User: A tryptophan on a helix, near a tyrosine and a loop proline, marks this site on YhcF, a GntR-family transcriptional regulator from Staphylococcaceae.

The target sequence is: MSNLLNEKMPIYEQIRNWLADQIIDETLTEDDKIPSTNEIVTYFKVNHITVSKGVTELVDEGVLYKKRGVGMFVAEGAREKLLASRRQGFVENYLKPMLEEAKKLDLSESDIQKMIDKNGSESE

The starting nanobody is: QVQLVESGGGSVQAGGSLRLSCAASGYTGSFYSMGWFRQAPGKEREGVAALATNKGRTYYADSVKGRFTVSLDNAKNTVYLQMNSLKPEDTALYYCAANIIPIRLPLGSQYLQYWGQGTQVTVSA

Predicted complex (target, then binder):
């Protein structure tokens, strides 16, 4: 298994997320060809079905498009679509848990805002 | 089997130039990322220059920027490092490395899949 994969989540989701991250951070941009299923299999040393599942989810979401006989490519608007989806996950995975912990610590919204101002302005 | 073979190393006086080559064999596709690393005796290996082949983006370490140029010859499946205005501090074993998937620049050595055996560059004062 490559240094990029772990056992904390299904492998196909990790492949999907890895491709998505390349698009979000602009390593891959609109109309770039992504690696073939065989190249991804070779690098990660995982089976073709697992890779195909991860890639197909991105095609079904309109993040990737297929050129028959050529390969898979990054779709127009892919980055924006992925960012919108990631921002939705941000609320559930980071914001809500933070607010729940804040309630346990008796922190008000005003207290939280002060913490944001202090740490945001220091840019750490 | 994928093999990367460096050549073009040697000895040169400060201010001189060398051109390193890295020929890739055993792979019929394209590499998405290729780069050069170096290691001087007693020092950690460091990234020198890298190229993302899909759009020709490049990265250079600050210590070599303006003096070194990385380039690719697709027809020969060969990456080059043109080293100009060489300094004694450039003395090191130079390695070529590559991946068949995209990796964000600058290339992290832990993510690189294929490595050459290295070619020695020695720059005398």
């Amino acid at each position: 298994m490559s240094n990029l994969l772990n056992e904390k989540m299904p492998i196909y989701e990790q492949i999907r997320n890895w491709l998505a991250d390349q698009i979000i951070d602009e390593t891959l941009t609109e109309d770039d060809k992504i690696p073939s299923t065989n190249e991804i299999v070779t690098y990660f040393k995982v089976n073709h079905i697992t890779v195909s599942k991860g890639v197909t989810e991105l095609v079904d979401e309109g993040v990737l498009y297929k050129k028959r006989g050529v390969g898979m490519f990054v779709a127009e608007g892919a980055r924006e679509k992925l960012l919108a989806s990631r921002r939705q996950g941000f609320v559930e995975n980071y914001l809500k848990p933070m607010l729940e912990e804040a309630k346990k610590l008796d922190l008000s919204e005003s207290d939280i805002q002060k913490m944001i101002d202090k740490n945001g302005s220091e840019s750490e | 089997q994928v093999q990367l073979v460096e050549s073009g190393g040697g000895s040169v006086q400060a201010g001189g130039s060398l051109r390193l080559s890295c020929a890739a064999s055993g792979y019929t596709g394209s590499f998405y990322s290729m780069g050069w690393f170096r290691q001087a005796p007693g020092k950690e290996r460091e990234g020198v220059a890298a190229l993302a082949t899909n759009k020709g983006r490049t990265y250079y370490a600050d210590s070599v920027k303006g003096r070194f140029t990385v380039s690719l010859d697709n027809a020969k499946n060969t990456v080059y490092l043109q080293m100009n205005s060489l300094k004694p501090e450039d003395t090191a074993l130079y390695y070529c490395a590559a991946n068949i998937i995209p990796i964000r620049l600058p290339l992290g050595s832990q993510y690189l899949q294929y490595w050459g055996q290295g070619t020695q560059v020695t720059v005398s004062a």

How do they meet?

Reply: The nanobody's CDR3 covers the target's Trp18, Pro35 and Tyr43, while CDR1 and CDR2 reach the loop around Asp32. Structures are modelled, and every gain, loss or tie in binding is computed rather than measured.

Numbering is sequential along each chain, not an antibody scheme. Mutated residues are always the nanobody's, and their contact partners are the target's. Each round is compared with the template, the best design so far.

User: What about Ile101 to Val and Ser109 to Ala, in CDR3? Ile101 packs against Trp18, Pro35, Tyr43 and Phe44; Ser109 has no steady partner.

Reply: This design is predicted to bind more tightly and becomes the template. Valine keeps those contacts except Phe44, and Ala109 stays free. The nanobody's Pro102 loses Trp18, and its Gln110 loses a backbone hydrogen bond to Asn3. These losses do not explain the gain.

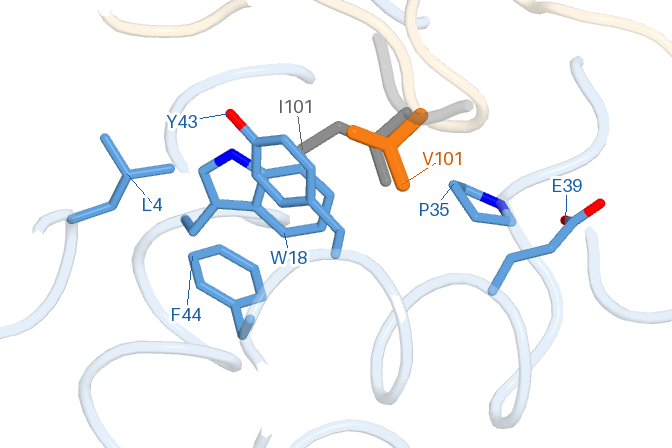
Ile101 to Val near Trp18, Pro35, Tyr43 and Phe44, with the old side chain gray, the new orange and target residues blue. Each close-up shows one of several predicted models, with close polar atoms joined by dashes; only those that persist from model to model count as bonds in the text.

User: Next come Asn54 to His in CDR2, with Pro102 to Gly and Tyr114 to Asn in CDR3. Asn54 hydrogen-bonds to Asp32, Pro102 rests on Leu28 and Pro35, and Tyr114 grazes Thr42.

Reply: They are predicted to be very damaging, leaving no reliable pose. Glycine may loosen the loop while removing proline's nonpolar surface.

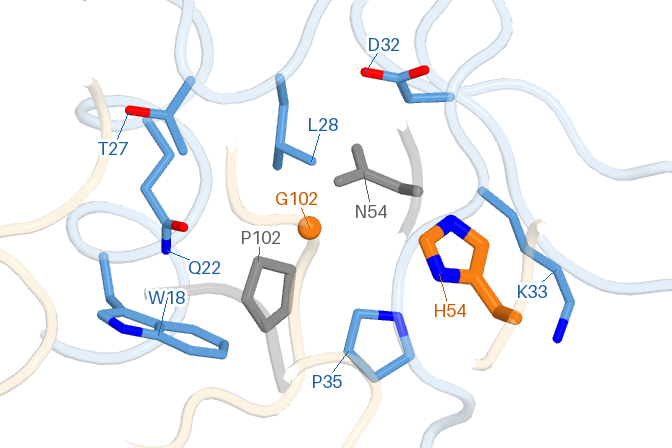
Pro102 to Gly and Asn54 to His near Leu28, Asp32 and Pro35.

User: And Tyr32 to Phe in CDR1, Asn54 to Gln and Ile100 to Ser in CDR3? Tyr32 hydrogen-bonds to the backbone of Lys33 and Ile34 and lies on Pro35. Asn54 bonds to Asp32, and Ile100 contacts Glu39 and Thr42.

Reply: The result is superior by the score and becomes the template. Phe32 packs along Lys33, Ile34 and Pro35. Gln54 lies against Asp32 and Lys33, hydrogen-bonding to the latter's backbone, while Ser100 only brushes Pro35 and Glu39. Glutamine's longer reach may suit this loop, though no mutation is isolated.

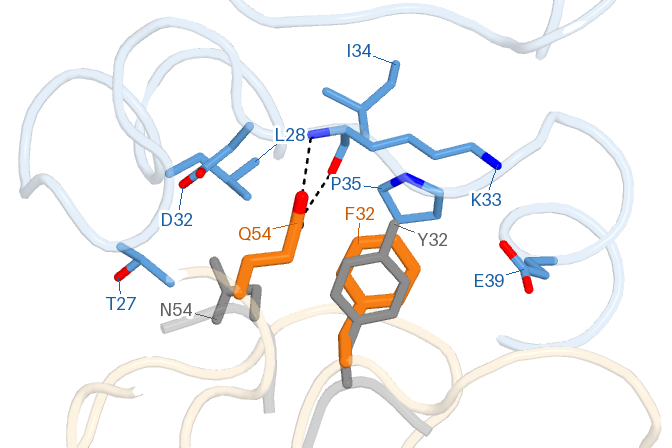
Tyr32 to Phe and Asn54 to Gln beside Asp32, Lys33, Ile34 and Pro35.

User: What of Ile103 to Tyr, Arg104 to Trp and Gln113 to Val, in CDR3? Ile103 skims Gln22, Thr27 and Tyr43, Arg104 leans on Asp25, and Gln113 on Tyr43.

Reply: Binding is predicted to be far weaker, with no trustworthy arrangement. Adjacent aromatic rings may crowd this polar edge.

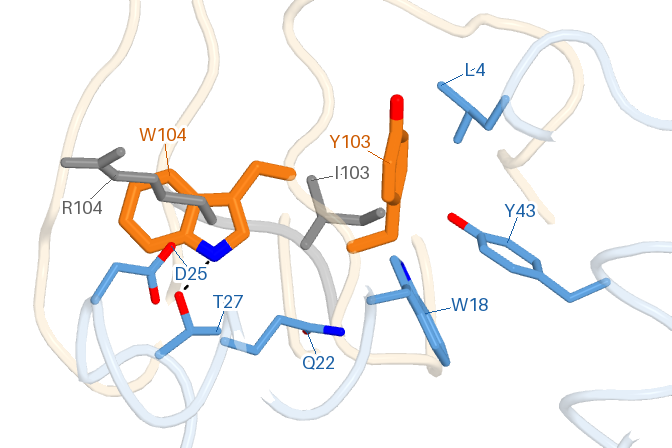
Arg104 to Trp and Ile103 to Tyr near Gln22, Asp25 and Thr27.

User: Suppose Phe32 goes to Leu, Gln54 to Arg and Ser100 to Ala. Phe32 covers Lys33 through Pro35, Gln54 meets Asp32 and Lys33, and Ser100 brushes Pro35 and Glu39.

Reply: That is predicted to be very harmful, and the placement becomes uncertain. Leucine lacks the flat ring, and arginine might be repelled by the target's Lys33.

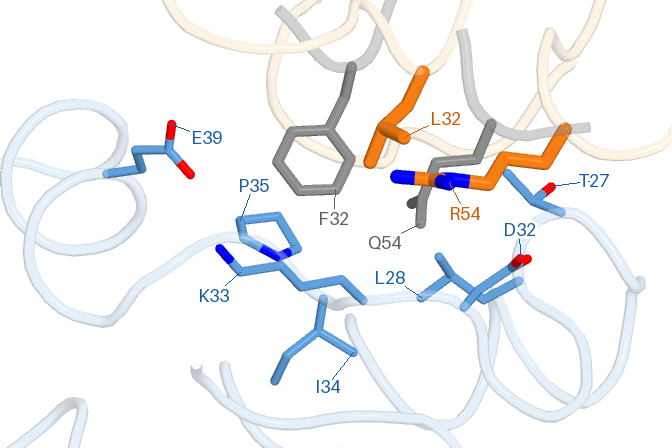
Phe32 to Leu and Gln54 to Arg beside Asp32, Lys33 and Pro35.

User: How about Tyr27 to Asp in CDR1, Val101 to Ser and Ile103 to Asp? Tyr27 hydrogen-bonds to Glu39, Val101 sits against Trp18, Pro35 and Tyr43, and Ile103 skims Gln22, Thr27 and Tyr43.

Reply: This is far inferior by the score, without a dependable pose. The site is already acidic, so added carboxylates may be repelled, and serine poorly matches a hydrophobic patch.

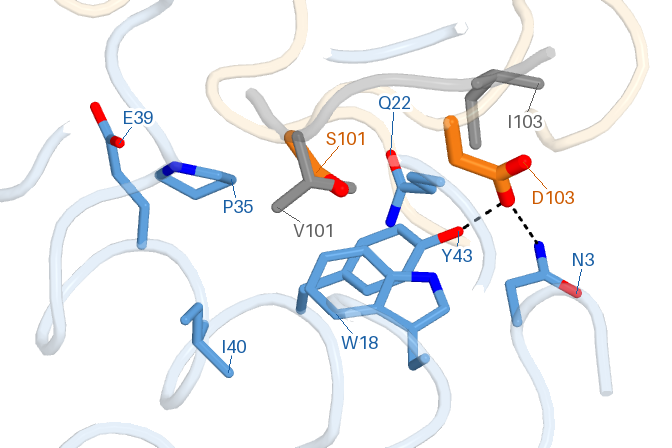
Val101 to Ser and Ile103 to Asp near Trp18, Gln22, Pro35 and Tyr43.

User: Then Ser100 to Tyr, Val101 to Ile and Tyr111 to Ala, in CDR3? Ser100 brushes Pro35 and Glu39, Val101 covers the Trp18 patch, and Tyr111 packs against Leu4 while making a backbone hydrogen bond to Tyr43.

Reply: The set is predicted to be severely damaging, with no convincing complex. Isoleucine fits at 101 in the starting design, so bulk at 100 or the missing ring at 111 seems likelier to blame.

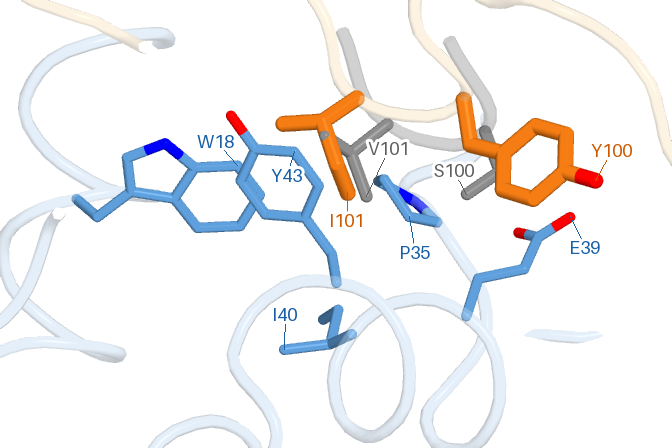
Val101 to Ile and Ser100 to Tyr near Trp18, Pro35, Glu39 and Tyr43.

User: What about Tyr111 to Trp and Tyr114 to Ile? Tyr111 meets Leu4 and Tyr43, while Tyr114 now lacks a steady partner.

Reply: The pair is predicted to bind much more weakly and cannot be placed reliably. Tryptophan may be too large, or Tyr114 may support the loop's shape.

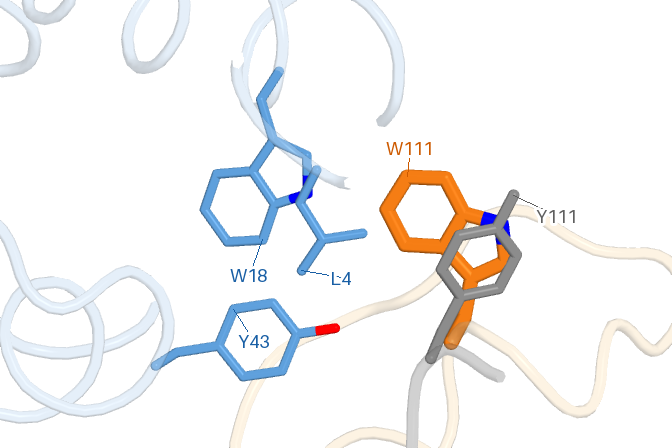
Tyr111 to Trp near Leu4, Trp18 and Tyr43.

User: Next are Arg104 to Ser, Gly108 to Ala and Leu112 to Trp, in CDR3. Arg104 leans on Asp25; the others have no steady target contact.

Reply: These are predicted to be advantageous and enter the template. Ser104 hydrogen-bonds to Asp25 and Thr27, although the nanobody's Arg57 loses its bond to the Thr27 backbone. A small hydroxyl group plausibly suits this polar edge. Ala108 and Trp112 stay off the target but could contribute through loop shape.

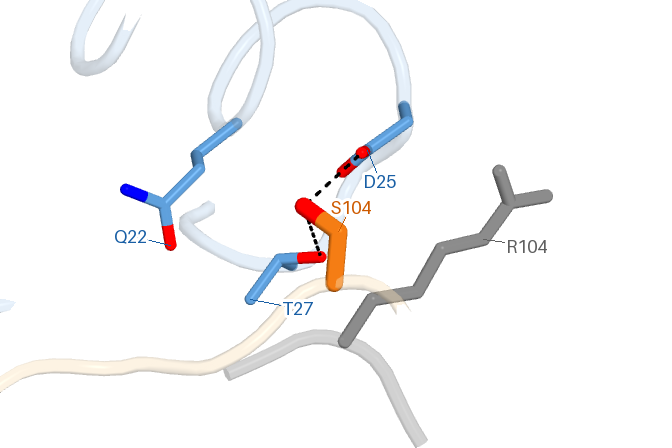
Arg104 to Ser beside Gln22, Asp25 and Thr27.

User: And Lys55 to Thr in CDR2, with Asn99 to Asp and Ser104 to Thr in CDR3? Lys55 packs and forms a salt bridge with Asp32, and hydrogen-bonds to Thr29 and the Glu30 backbone. Asn99 grazes Tyr43; Ser104 bonds to Asp25 and Thr27.

Reply: They are predicted to be highly harmful, and no credible pose emerges. Losing the salt bridge while adding negative charge is a plausible cause.

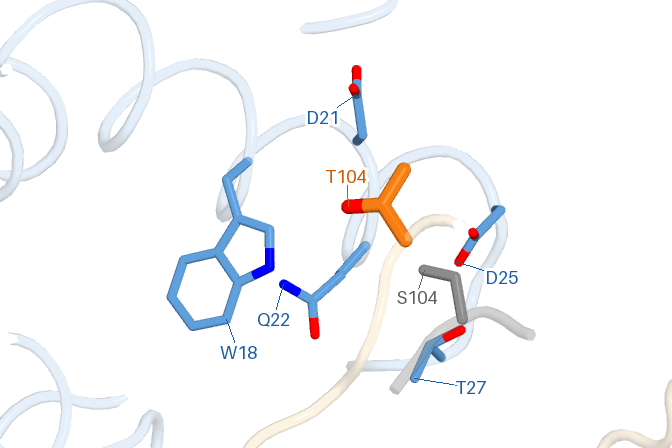
Ser104 to Thr near Gln22, Asp25 and Thr27.

User: What of Tyr27 to Phe, Ile103 to Leu and Tyr111 to Val? Tyr27 bonds to Glu39, Ile103 skims Gln22 and Thr27, and Tyr111 meets Leu4 and Tyr43.

Reply: This design is inferior by the score. Phe27, lacking the hydroxyl, loses Glu39. Val111 keeps the backbone bond to Tyr43 but misses Leu4, and Leu103 only skims Gln22, Thr27 and Tyr43. Either lost contact could explain the drop.

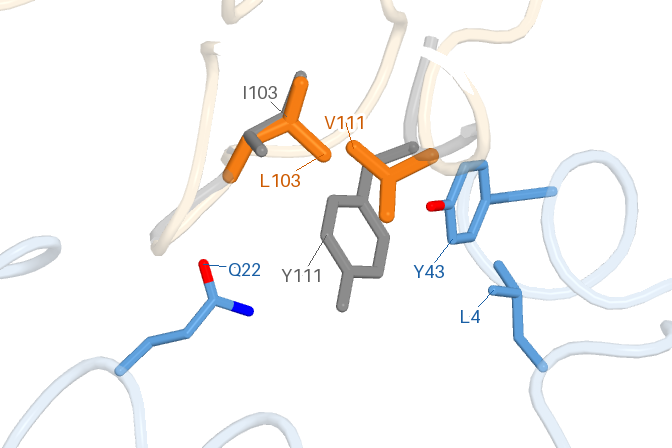
Tyr111 to Val and Ile103 to Leu near Leu4, Gln22 and Tyr43.

User: Consider Phe32 to Tyr, Val101 to Trp and Ser104 to Tyr. Phe32 covers Lys33 through Pro35, Val101 the Trp18 patch, and Ser104 bonds to Asp25 and Thr27.

Reply: Much weaker binding is predicted, with no settled placement. Tyrosine fits at 32 in earlier designs, so crowding at 101 or 104 seems more likely.

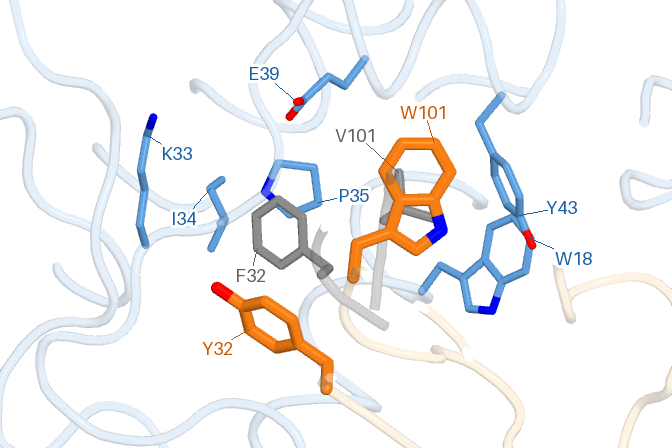
Val101 to Trp and Phe32 to Tyr near Trp18, Lys33, Pro35 and Tyr43.

User: How about Val101 to Ala, Pro102 to Ala and Ile103 to Arg? Val101 contacts Trp18, Pro35 and Tyr43; Pro102 contacts Gln22, Leu28 and Pro35; Ile103 skims Gln22 and Thr27.

Reply: The combination is far inferior by the score, and its pose is unreliable. The alanines probably leave the hydrophobic centre underfilled.

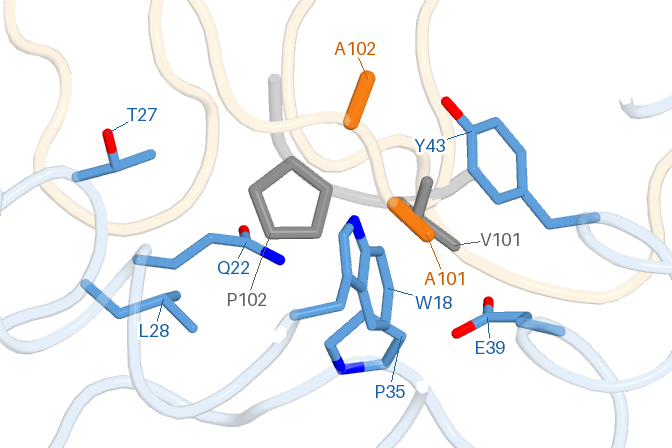
Pro102 to Ala and Val101 to Ala near Trp18, Leu28, Pro35 and Tyr43.

User: Then Lys55 to Arg, Asn99 to Ser and Tyr111 to Ile? Lys55 engages Thr29, Glu30 and Asp32, Asn99 grazes Tyr43, and Tyr111 meets Leu4 and Tyr43.

Reply: They are predicted to be strongly damaging. Yet Arg55 reproduces lysine's contacts, Ser99 still grazes Tyr43, and Ile111 keeps the backbone bond. Only the Leu4 packing disappears, which may contribute but hardly explains so large a fall.

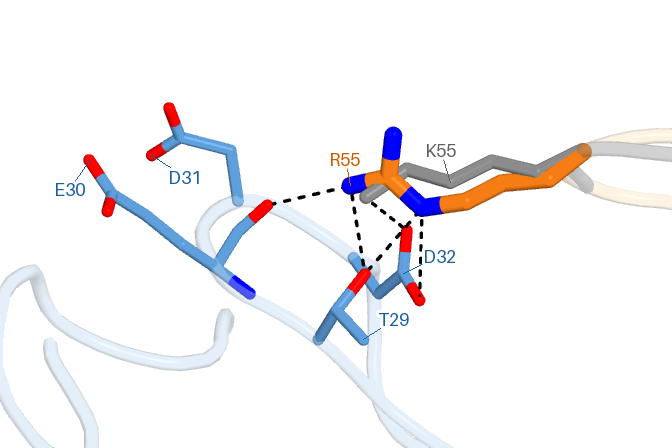
Lys55 to Arg beside Thr29, Glu30 and Asp32.

User: What about Tyr27 to Val, Gln54 to Trp and Ser104 to Asn? Tyr27 bonds to Glu39, Gln54 meets Asp32 and Lys33, and Ser104 bonds to Asp25 and Thr27.

Reply: This variant is predicted to bind far more weakly. Val27 loses Glu39, Trp54 retains only Asp32, and Asn104 bonds to Asp25 but merely rests against Thr27. The nanobody's Lys55 also loses its Glu30 bond and its packing on Asp32, perhaps displaced by the neighbouring tryptophan.

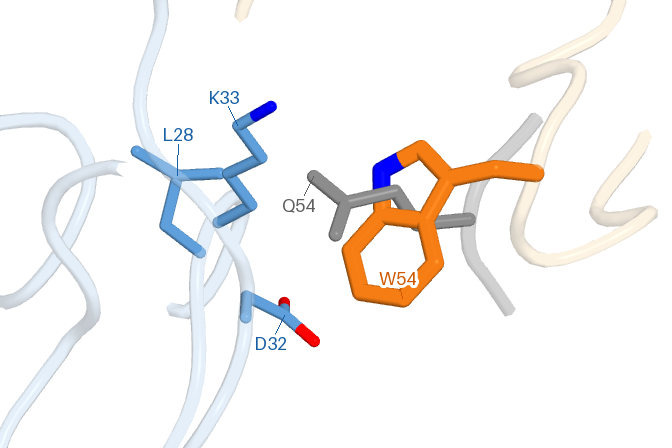
Gln54 to Trp near Leu28, Asp32 and Lys33.

User: And Pro102 to Lys, Ile103 to Leu and Ser104 to Asn? Pro102 rests on Gln22, Leu28 and Pro35, Ile103 skims Gln22 and Thr27, and Ser104 bonds to Asp25 and Thr27.

Reply: These are predicted to be very harmful, leaving the complex undefined. Leu103 and Asn104 each allow a pose in other rounds, so suspicion falls on a charged, flexible lysine against nonpolar residues.

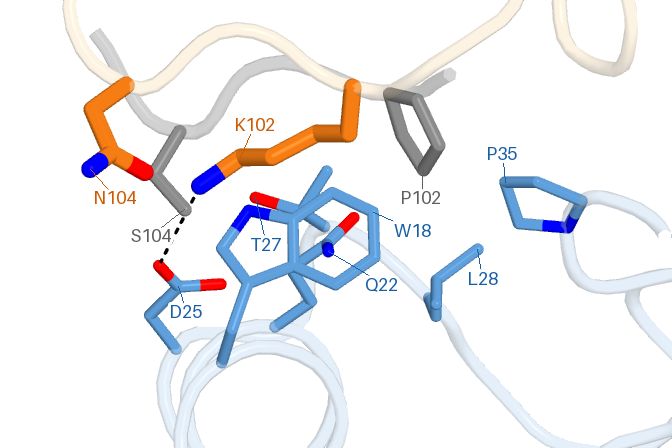
Pro102 to Lys and Ser104 to Asn near Asp25, Thr27, Leu28 and Pro35.

User: What of Phe32 to Tyr, Ser100 to Ile and Ser104 to Arg? Phe32 covers Lys33 through Pro35, Ser100 now packs against Glu39, and Ser104 bonds to Asp25 and Thr27.

Reply: Restoring these starting residues is predicted to weaken binding. Tyr32 adds hydrogen bonds to the Lys33 and Ile34 backbone, Ile100 reaches Thr42, and the nanobody's Tyr27 gains packing against Glu39. Arg104 loses serine's hydrogen bonds but contacts Asp21, Gln22 and Asp25, forming a salt bridge with the last. The extra contacts may not repay the cost of shedding water from polar groups.

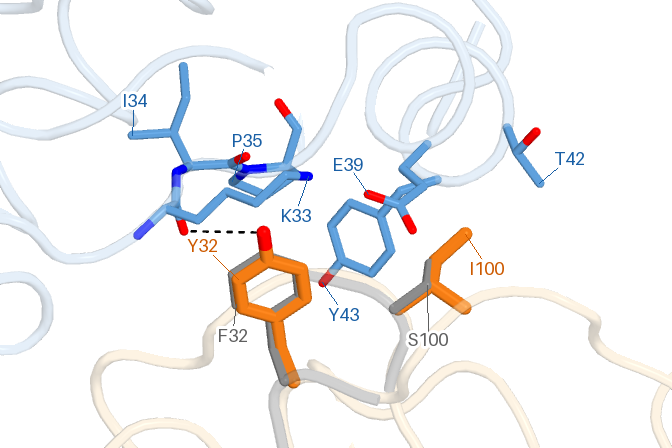
Phe32 to Tyr and Ser100 to Ile near Lys33, Ile34, Glu39 and Thr42.

User: How about Phe32 to Leu, Asn99 to Gly and Ser100 to Lys? Phe32 covers Lys33 through Pro35, Asn99 grazes Tyr43, and Ser100 touches Glu39.

Reply: The outcome is far inferior by the score, with no dependable pose despite lysine's possible attraction to Glu39. Losing the ring at 32 may again matter, as may glycine's flexibility.

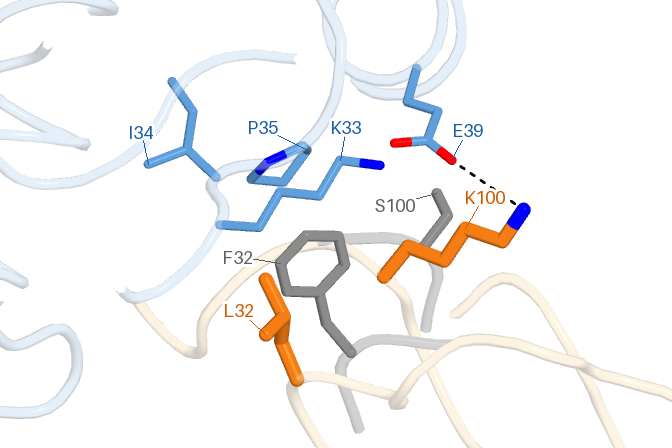
Phe32 to Leu and Ser100 to Lys near Lys33, Ile34, Pro35 and Glu39.

User: Which design is best overall?

Reply: The template from round nine is predicted to bind far more tightly than the start, with a confidently modelled interface. It carries forward Phe32, Gln54, Ser100, Val101, Ser104, Ala108, Ala109 and Trp112.

Its sequence is: QVQLVESGGGSVQAGGSLRLSCAASGYTGSFFSMGWFRQAPGKEREGVAALATQKGRTYYADSVKGRFTVSLDNAKNTVYLQMNSLKPEDTALYYCAANSVPISLPLAAQYWQYWGQGTQVTVSA

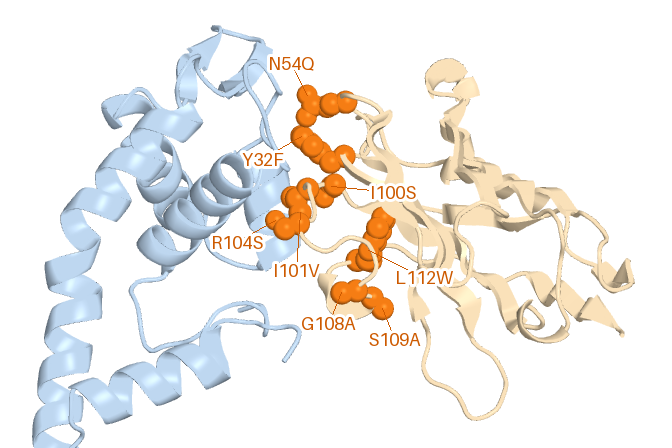
The whole final complex, with the target pale blue, the nanobody pale orange and side chains differing from the start as orange spheres.

User: What does this target want from a binder?

Reply: The predictions favor a compact hydrophobic centre: the nanobody's Val101 against the target's Trp18, Pro35 and Tyr43, and Pro102 against Gln22, Leu28 and Pro35. Beside it, they favor a phenylalanine ring at 32 along Lys33 through Pro35, with Tyr111 reaching Leu4 and Gln113 resting on Tyr43.

Around the acidic rim, they favor hydrogen-bond donors: Tyr27 for Glu39, Gln54 for the Lys33 backbone, positively charged Lys55 for Asp32, and a small serine at 104 for Asp25 and Thr27. Serine also suffices at 100.

They disfavor added negative charge, new aromatic bulk at 54, 100, 101, 103 or 104, shrinking Val101, replacing Pro102, and losing the rings at 32 or 111. Because every round combines mutations, each preference for a single position remains an inference.